Researcher: The target is a thioesterase from Hyphomicrobiaceae: MSNSDKPDVDLQDRSIYRAWTSHTIRYNDLDPLGHVNNAVYSTFVEAGRTALLQPLFMENASLKIDTVIVRSVMDFHKELRYPGAVDIGTSVLRIGKTSVVFANGIFGRETGVCHASGEAYLVFFDLVERKSTPPPKVFRDALEAVMIG

The starting minibinder is: SRRPLPGRRIQVYLGPSDDDGTEADLMIIVDSPEVQDWFKEHPDPEELREGVREAFRAFLASDDDEVLQTFTAKNGRKFRVLVRYSPLDDDQ

Modelled complex:
């Protein structure tokens, strides 16, 4: 994947992430064979983005704005194990015309090991006009505050 | 299904499903004019999110390396979700 105008960013580097949430791996996260269910990785990453975006949606519901993931990539580096805990890092890589690109990383709380990392491309929708829309200022400001470093 | 396999990549794409659509159309860069035009008068975002969730669940529940599902929204518009494994970019 070549992108000559994109800065080289190591998504496994904990220091690039500006926003953090923490989660305990629960027994119910395991499949019948005792492995952490693959869906749990996606759920953790979503929770990280939701922690950033949910307050903005709640406080600004009158804007009638929503987001949708149109593209995502997740690389799996090392299996999560139960019991344990993870820290989920989230940063913004860039803000497009009607889009935002997040970087995400899942790190072992005790080990610091990056278990998974990736990108998510979200498009902002205007729910009244039924079209994509630039992020409103309050969203843009919050996203800029968590831009990579 | 099985846990993630280290050394693998999962890709998810959401895009249009016109009659002349191809797999290449699902790889359109989000900021391109084609994607911006496609989103005009699109389904409710919740329908798009639910389609992504369903395709992802189907992918994880199967042994297939790829799932491609087509959905018809309430407004009659169609969209597709591709979920697939791919190798990491180690292959020079």
């Amino acid at each position: 994947m070549s992108n000559s105008d994109k800065p080289d960013v190591d998504l496994q580097d904990r220091s690039i992430y500006r926003a953090w949430t923490s989660h305990t791996i629960r027994y119910n996260d395991l499949d019948p064979l005792g492995h952490v269910n693959n869906a749990v990785y996606s759920t953790f990453v979503e929770a990280g983005r939701t922690a950033l975006l949910q307050p903005l949606f709640m406080e600004n519901a009158s804007l009638k704005i929503d987001t949708v993931i149109v593209r995502s990539v997740m690389d799996f580096h090392k299996e999560l194990r139960y019991p344990g805990a993870v820290d989920i890092g989230t940063s913004v890589l860039r803000i497009g015309k009607t889009s935002v690109v997040f970087a995400n990383g899942i790190f072992g709380r005790e080990t610091g090991v990056c278990h998974a990392s990736g990108e998510a491309y979200l498009v902002f929708f205007d729910l009244v006009e039924r079209k994509s829309t630039p992020p409103p200022k309050v969203f843009r400001d919050a996203l800029e505050a968590v831009m990579i470093g | 299904s099985r846990r993630p396999l280290p050394g693998r990549r999962i890709q998810v794409y959401l895009g249009p499903s016109d009659d002349d659509g191809t797999e290449a159309d699902l790889m359109i860069i989000v900021d391109s004019p084609e994607v911006q035009d496609w989103f005009k008068e699109h389904p409710d975002p919740e329908e798009l999110r639910e389609g992504v969730r369903e395709a992802f669940r189907a992918f994880l529940a199967s042994d297939d390396d790829e799932v491609l599902q087509t959905f018809t929204a309430k407004n009659g518009r169609k969209f597709r979700v591709l979920v697939r494994y791919s190798p990491l970019d180690d292959d020079q």

Modeller: Every structure and outcome here is a computed prediction, not a laboratory measurement.

Researcher: The first change is R to K at position 49, in the binder's second helix. R49 salt-bridges target D66 and hydrogen-bonds to target T67's backbone. Does this make the binder less effective?

Modeller: No, it is predicted to be about equally effective. Lysine keeps both interactions, so a positive charge may suffice. The starting design remains the incumbent.

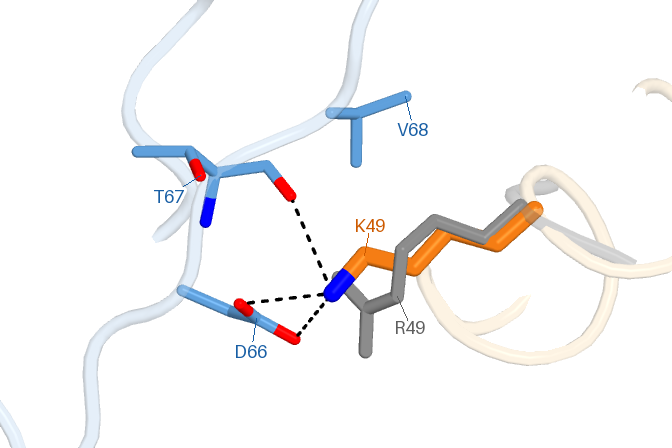
R to K at position 49, with the old side chain gray, the new orange, and target D66, T67 and V68 blue. Each close-up shows one of several predicted models, with close polar atoms joined by dashes; the text counts only contacts that most of the models share.

Researcher: What is expected from G to Y at position 7 and R to E at 9? In the first strand, G7 pairs with target F76's backbone; R9 touches target V73 and salt-bridges D75.

Modeller: Greatly diminished binding, with no reliable placement predicted. Glutamate may repel target D75, though tyrosine could also disturb the pairing.

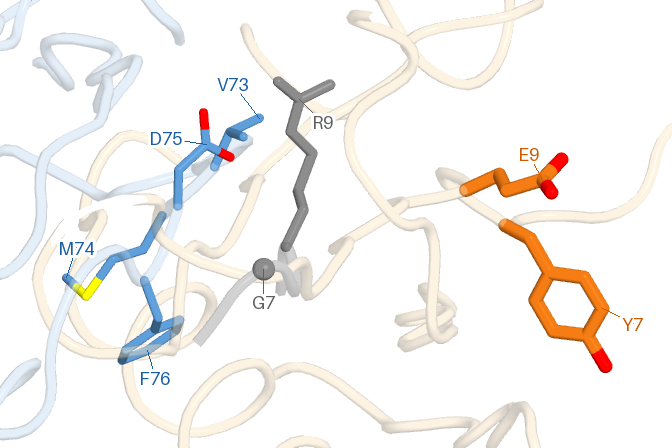
Changes at 7 and 9, overlaid on the earlier pose, beside target V73 to F76.

Researcher: How does L to E at position 14 with P to A at 43 compare? L14 meets target V70 through backbone pairing and packing; loop residue P43 grazes target F125 and R130.

Modeller: Predicted binding is far worse, and placement is uncertain. Charge beside the nonpolar valine is a plausible cause.

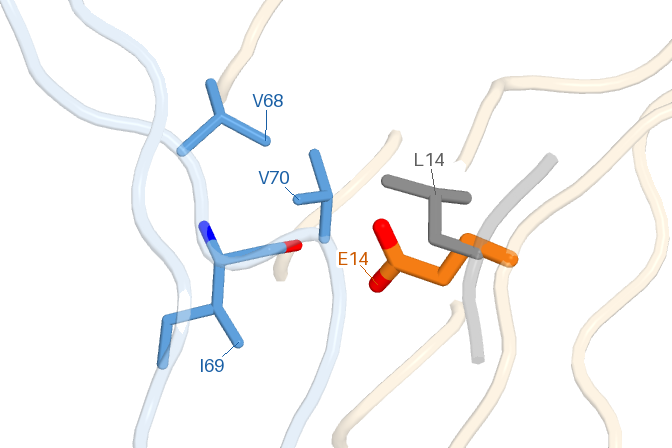
L to E at position 14, beside target V68, I69 and V70.

Researcher: Does H to K at position 42 strengthen the hold? This loop histidine makes a backbone hydrogen bond to target R130.

Modeller: Yes, predicted binding strengthens, making this the incumbent. K42 bonds backbone to backbone with target R130 and rests against F125 and K131, perhaps seating the loop better.

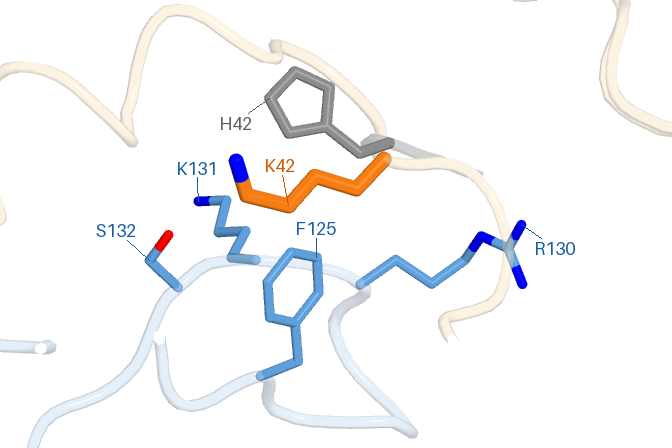
H to K at position 42, beside target F125, R130 and K131.

Researcher: Do L to P at position 26, M to D at 27 and P to F at 43 help or hurt? Among these loop residues, only P43 even brushes the target.

Modeller: They help in the prediction, and all carry forward. Their own contacts hardly change, leaving the gain unexplained, although binder L5 now reaches target N38, Y41 and F76.

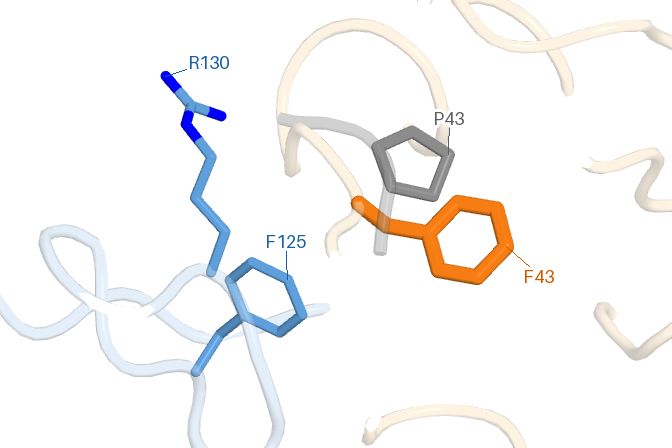
P to F at position 43, beside target F125 and R130.

Researcher: Do P to L at position 6, L to A at 48 and R to E at 49 reduce effectiveness? The old residues contact target E79, V68, and D66 and T67, respectively.

Modeller: Yes, predicted binding falls sharply and the binder shifts. L6 touches target K78 and E79, A48 scarcely reaches the surface, and E49 bridges to the target's own R49, near its E46. Lost packing and charge repulsion may both contribute.

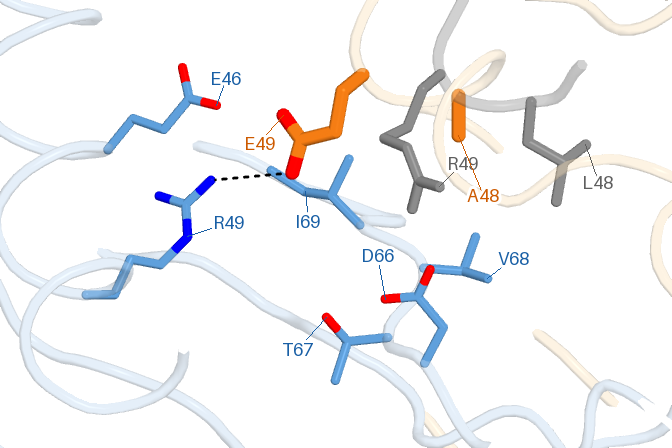
Changes at 48 and 49, beside target E46, R49, D66 and V68.

Researcher: What should I expect from L to I at position 14 and P to K at 45? L14 holds target V70; P45, in the second helix, lies against target D66, V68, F125 and L127.

Modeller: Diminished binding is expected. I14 keeps the pairing, while K45 salt-bridges target D66 but abandons the nonpolar contacts, possibly a poor trade.

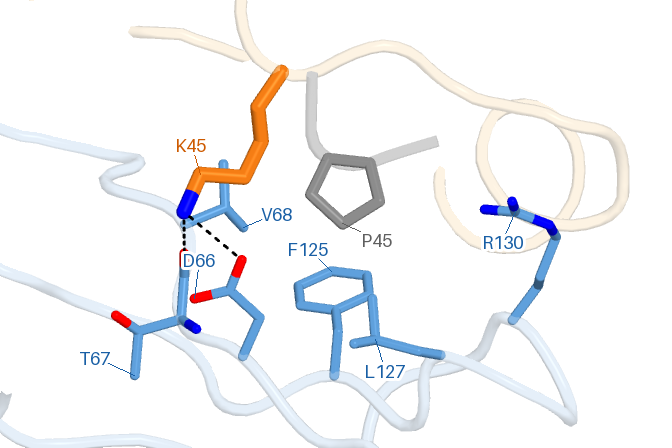
P to K at position 45, beside target D66, V68, F125 and L127.

Researcher: How does the variant with R to D at position 9 and I to Q at 10 compare? R9 bridges to target D75; I10 pairs with target M74 and touches F76.

Modeller: It is modelled as binding far worse, without a dependable pose. The strand probably loses both charge complementarity and nonpolar packing.

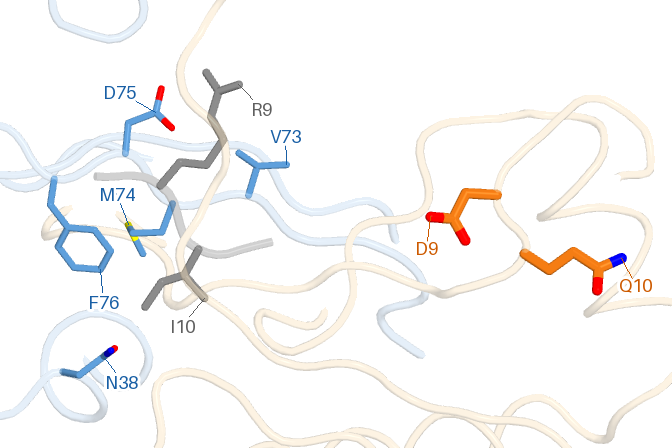
Changes at 9 and 10, overlaid on the earlier pose, beside target M74, D75 and F76.

Researcher: Do K to N at position 40 and L to V at 48 tighten the hold? K40, in the first helix, skims target K131; L48 rests on target V68.

Modeller: No, predicted binding gets much weaker. The binder shifts, with N40 reaching target T98 and V123, and V48 touching target V70. Binder L14 loses its backbone pairing, which may explain the drop.

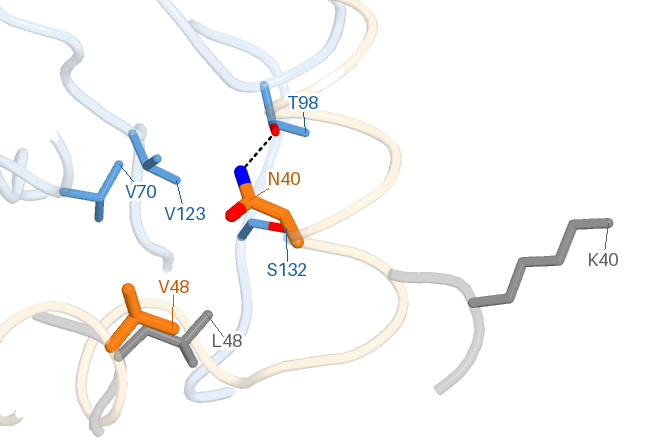
Changes at 40 and 48 near target V70, T98 and V123, with the old binder overlaid on the new pose.

Researcher: Do I to L at position 10 and I to D at 29 help or hurt? I10 contacts target M74 and F76; loop residue I29 has no lasting contact.

Modeller: They help predicted binding, giving a new incumbent. L10 keeps those contacts and D29 makes no steady ones, while binder R2 and R3 gain hydrogen bonds to target N38 and H35. Neither change can be credited alone.

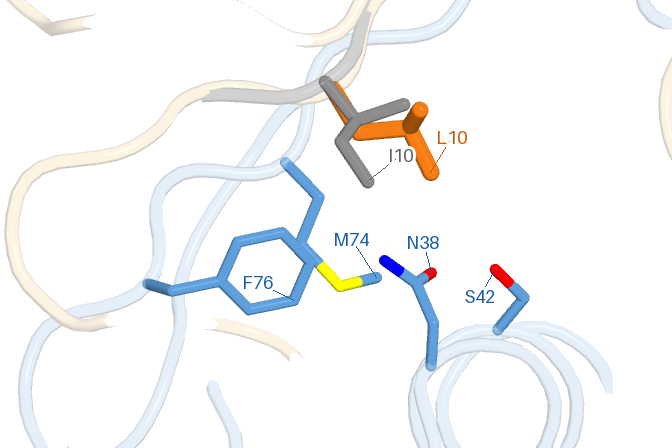
I to L at position 10, beside target M74 and F76.

Researcher: Is the binder less effective with R to P at position 2, R to E at 9 and L to I at 10? The old residues bond to target N38, D75 and M74, respectively.

Modeller: Yes, it is predicted to be less effective. All three bonds disappear. Repulsion from target D75 may loosen the strand.

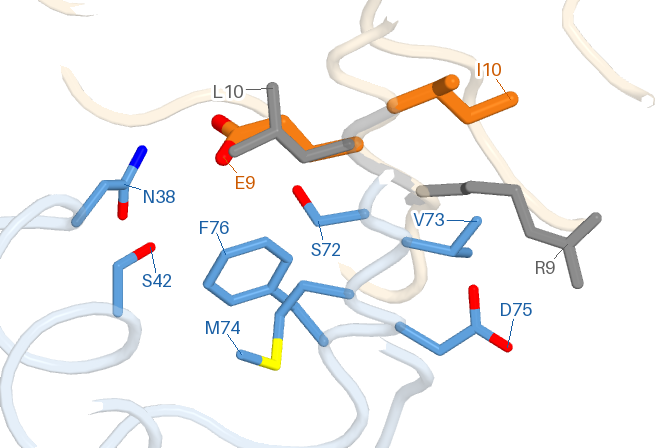
Changes at 9 and 10, beside target S72 to F76.

Researcher: What is the expected effect of L to K at position 10 alone, where leucine meets target M74 and F76?

Modeller: It is expected to diminish binding. Lysine keeps both contacts and adds hydrogen bonds to target N38 and S42, but these may not repay the cost of partly burying a charge.

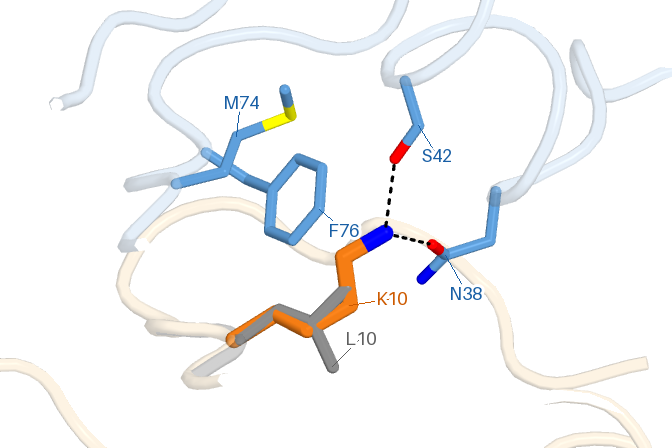
L to K at position 10, beside target N38, S42, M74 and F76.

Researcher: How does K to E at position 42 with F to L at 43 compare? K42 now only grazes target E129 and R130; F43 bonds to that arginine's backbone.

Modeller: Predicted binding is comparable, so the incumbent stays. E42 touches target R130, and L43 keeps the backbone bond while reaching target F125. Reliance on backbone bonding may make this loop tolerant.

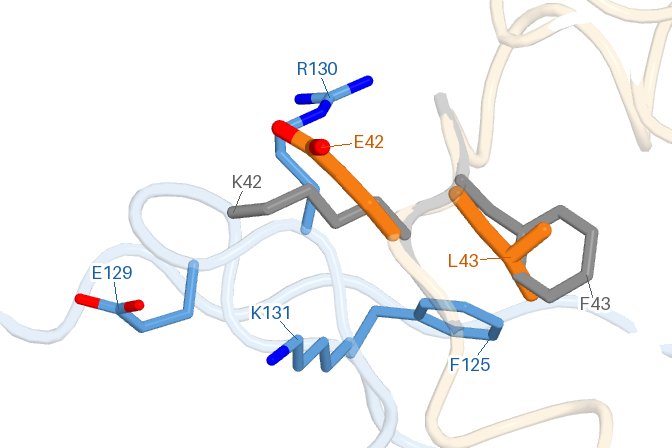
Changes at 42 and 43, beside target F125, E129 and R130.

Researcher: Does L to R at position 14, replacing the leucine against target V70, strengthen binding?

Modeller: No, modelled binding becomes far weaker. Arginine keeps the pairing and hydrogen-bonds to target I69's backbone, but loses the packing on V70, suggesting that nonpolar fit matters here.

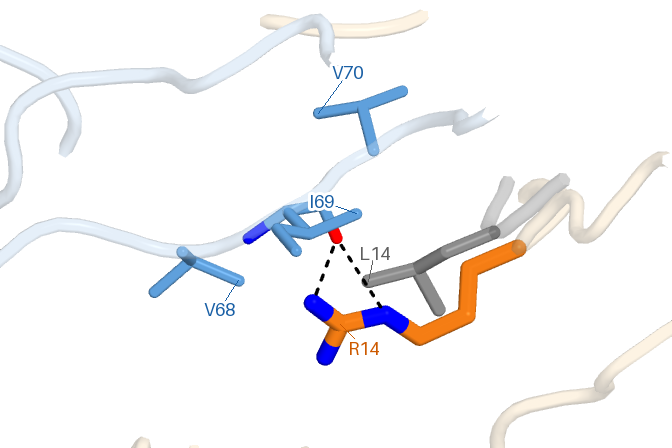
L to R at position 14, beside target V68, I69 and V70.

Researcher: Do L to Y at position 5, L to H at 14 and D to W at 27 help or hurt? L14 holds target V70, while L5 and D27 brush target F76 and R71.

Modeller: They hurt predicted binding greatly. Y5 and W27 stay peripheral; H14 retains the contacts with target V70 and bonds to I69. Contacts alone don't explain this, though histidine's polarity may be unsuitable.

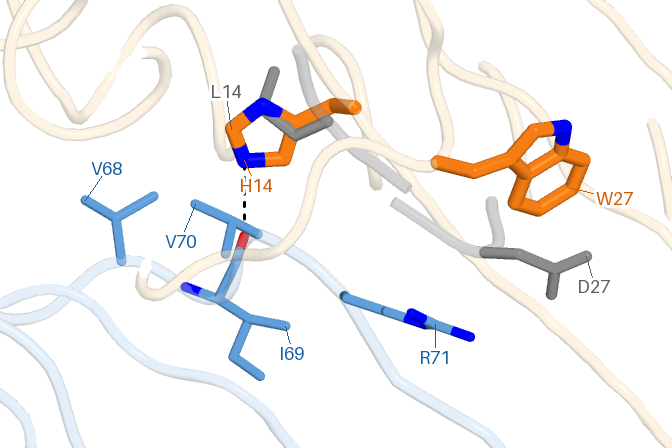
Changes at 14 and 27, beside target V68 to R71.

Researcher: Do R to L at position 9, F to E at 39 and F to E at 59 lessen effectiveness? R9 bridges to target D75. Helical F39 covers target V70, V123 and F125 and bonds to S132; F59 skims target N38.

Modeller: Yes, the variant is predicted to be far less effective. L9 pairs with target M74 instead, E39 hardly touches the target, and E59 has no steady contact. Losing the aromatic packing and the salt bridge probably both matter.

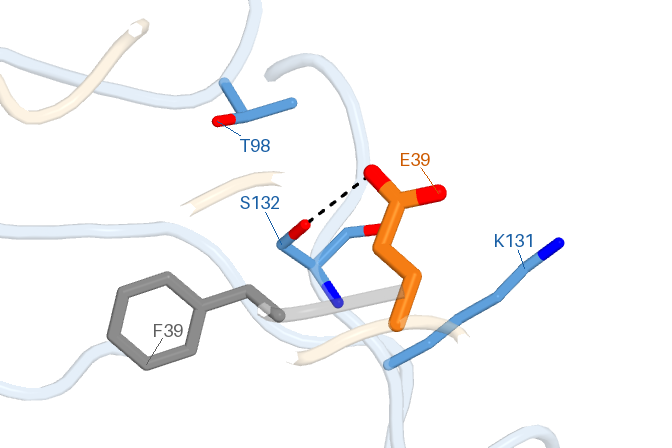
F to E at position 39 near target T98, K131 and S132, with the old binder overlaid on the new pose.

Researcher: What is expected from L to F at position 10, R to K at 49 and L to F at 88? The old residues meet target M74 and F76, D66 and T67, and D75, respectively.

Modeller: Weaker binding is expected, although those contacts persist. Since K49 was tolerated earlier, the bulk of either phenylalanine is a likelier cause.

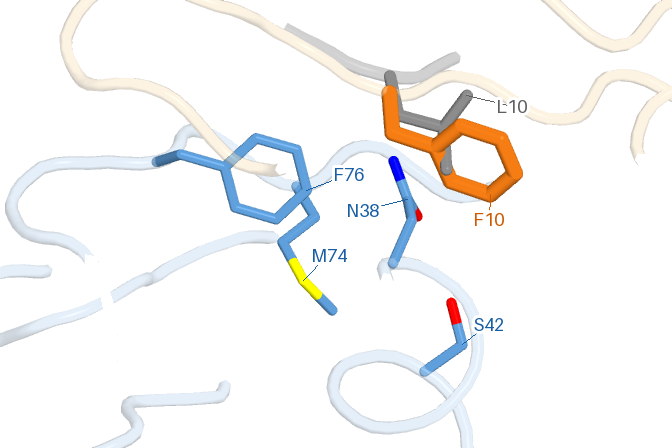
L to F at position 10, beside target M74 and F76.

Researcher: After P to A at position 45, how does binding compare? P45 currently touches target D66, F125 and L127.

Modeller: It is predicted to be comparable, and the incumbent stays. Alanine keeps only the contact with target F125, suggesting that a small nonpolar residue suffices.

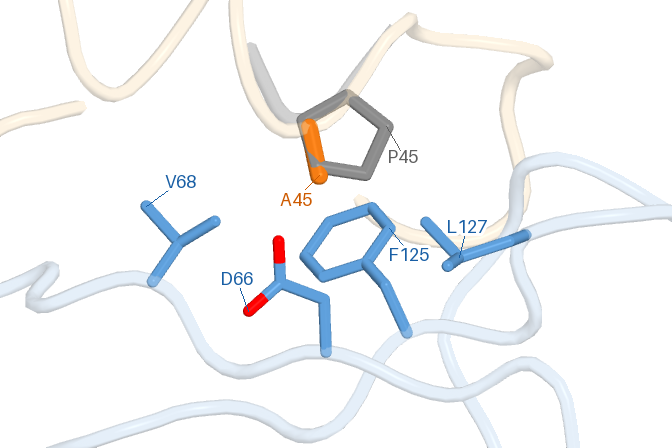
P to A at position 45, beside target D66, F125 and L127.

Researcher: Which design is best overall?

Modeller: The incumbent, predicted to bind far better than the start, carries L10, P26, D27, D29, K42 and F43: SRRPLPGRRLQVYLGPSDDDGTEADPDIDVDSPEVQDWFKEKFDPEELREGVREAFRAFLASDDDEVLQTFTAKNGRKFRVLVRYSPLDDDQ

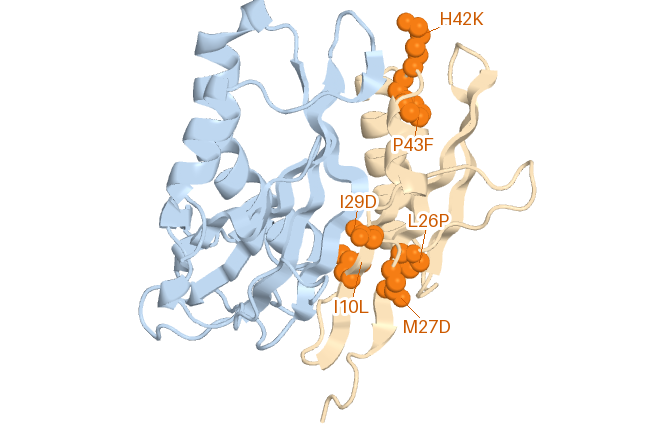
The final complex, with the target pale blue, the binder pale orange and changed side chains as orange spheres.

Researcher: What does this target want from a binder?

Modeller: The predictions favor a strand paired along target V70 to F76, with leucine at binder positions 10 and 14 and arginine at 9 facing target D75. Alongside it, they favor F39 on the target's nonpolar V70, V123 and F125, leucine at binder position 48, and a positive residue at 49 for target D66. Binder positions 42 and 43 allow some variety while backbone bonding to target R130 persists, and 45 accepts proline or alanine.

They disfavor polar or charged residues at binder positions 10 and 14, acids at 9, 39 and 49, and smaller residues at 48, although only 10 and 14 have single changes supporting those warnings.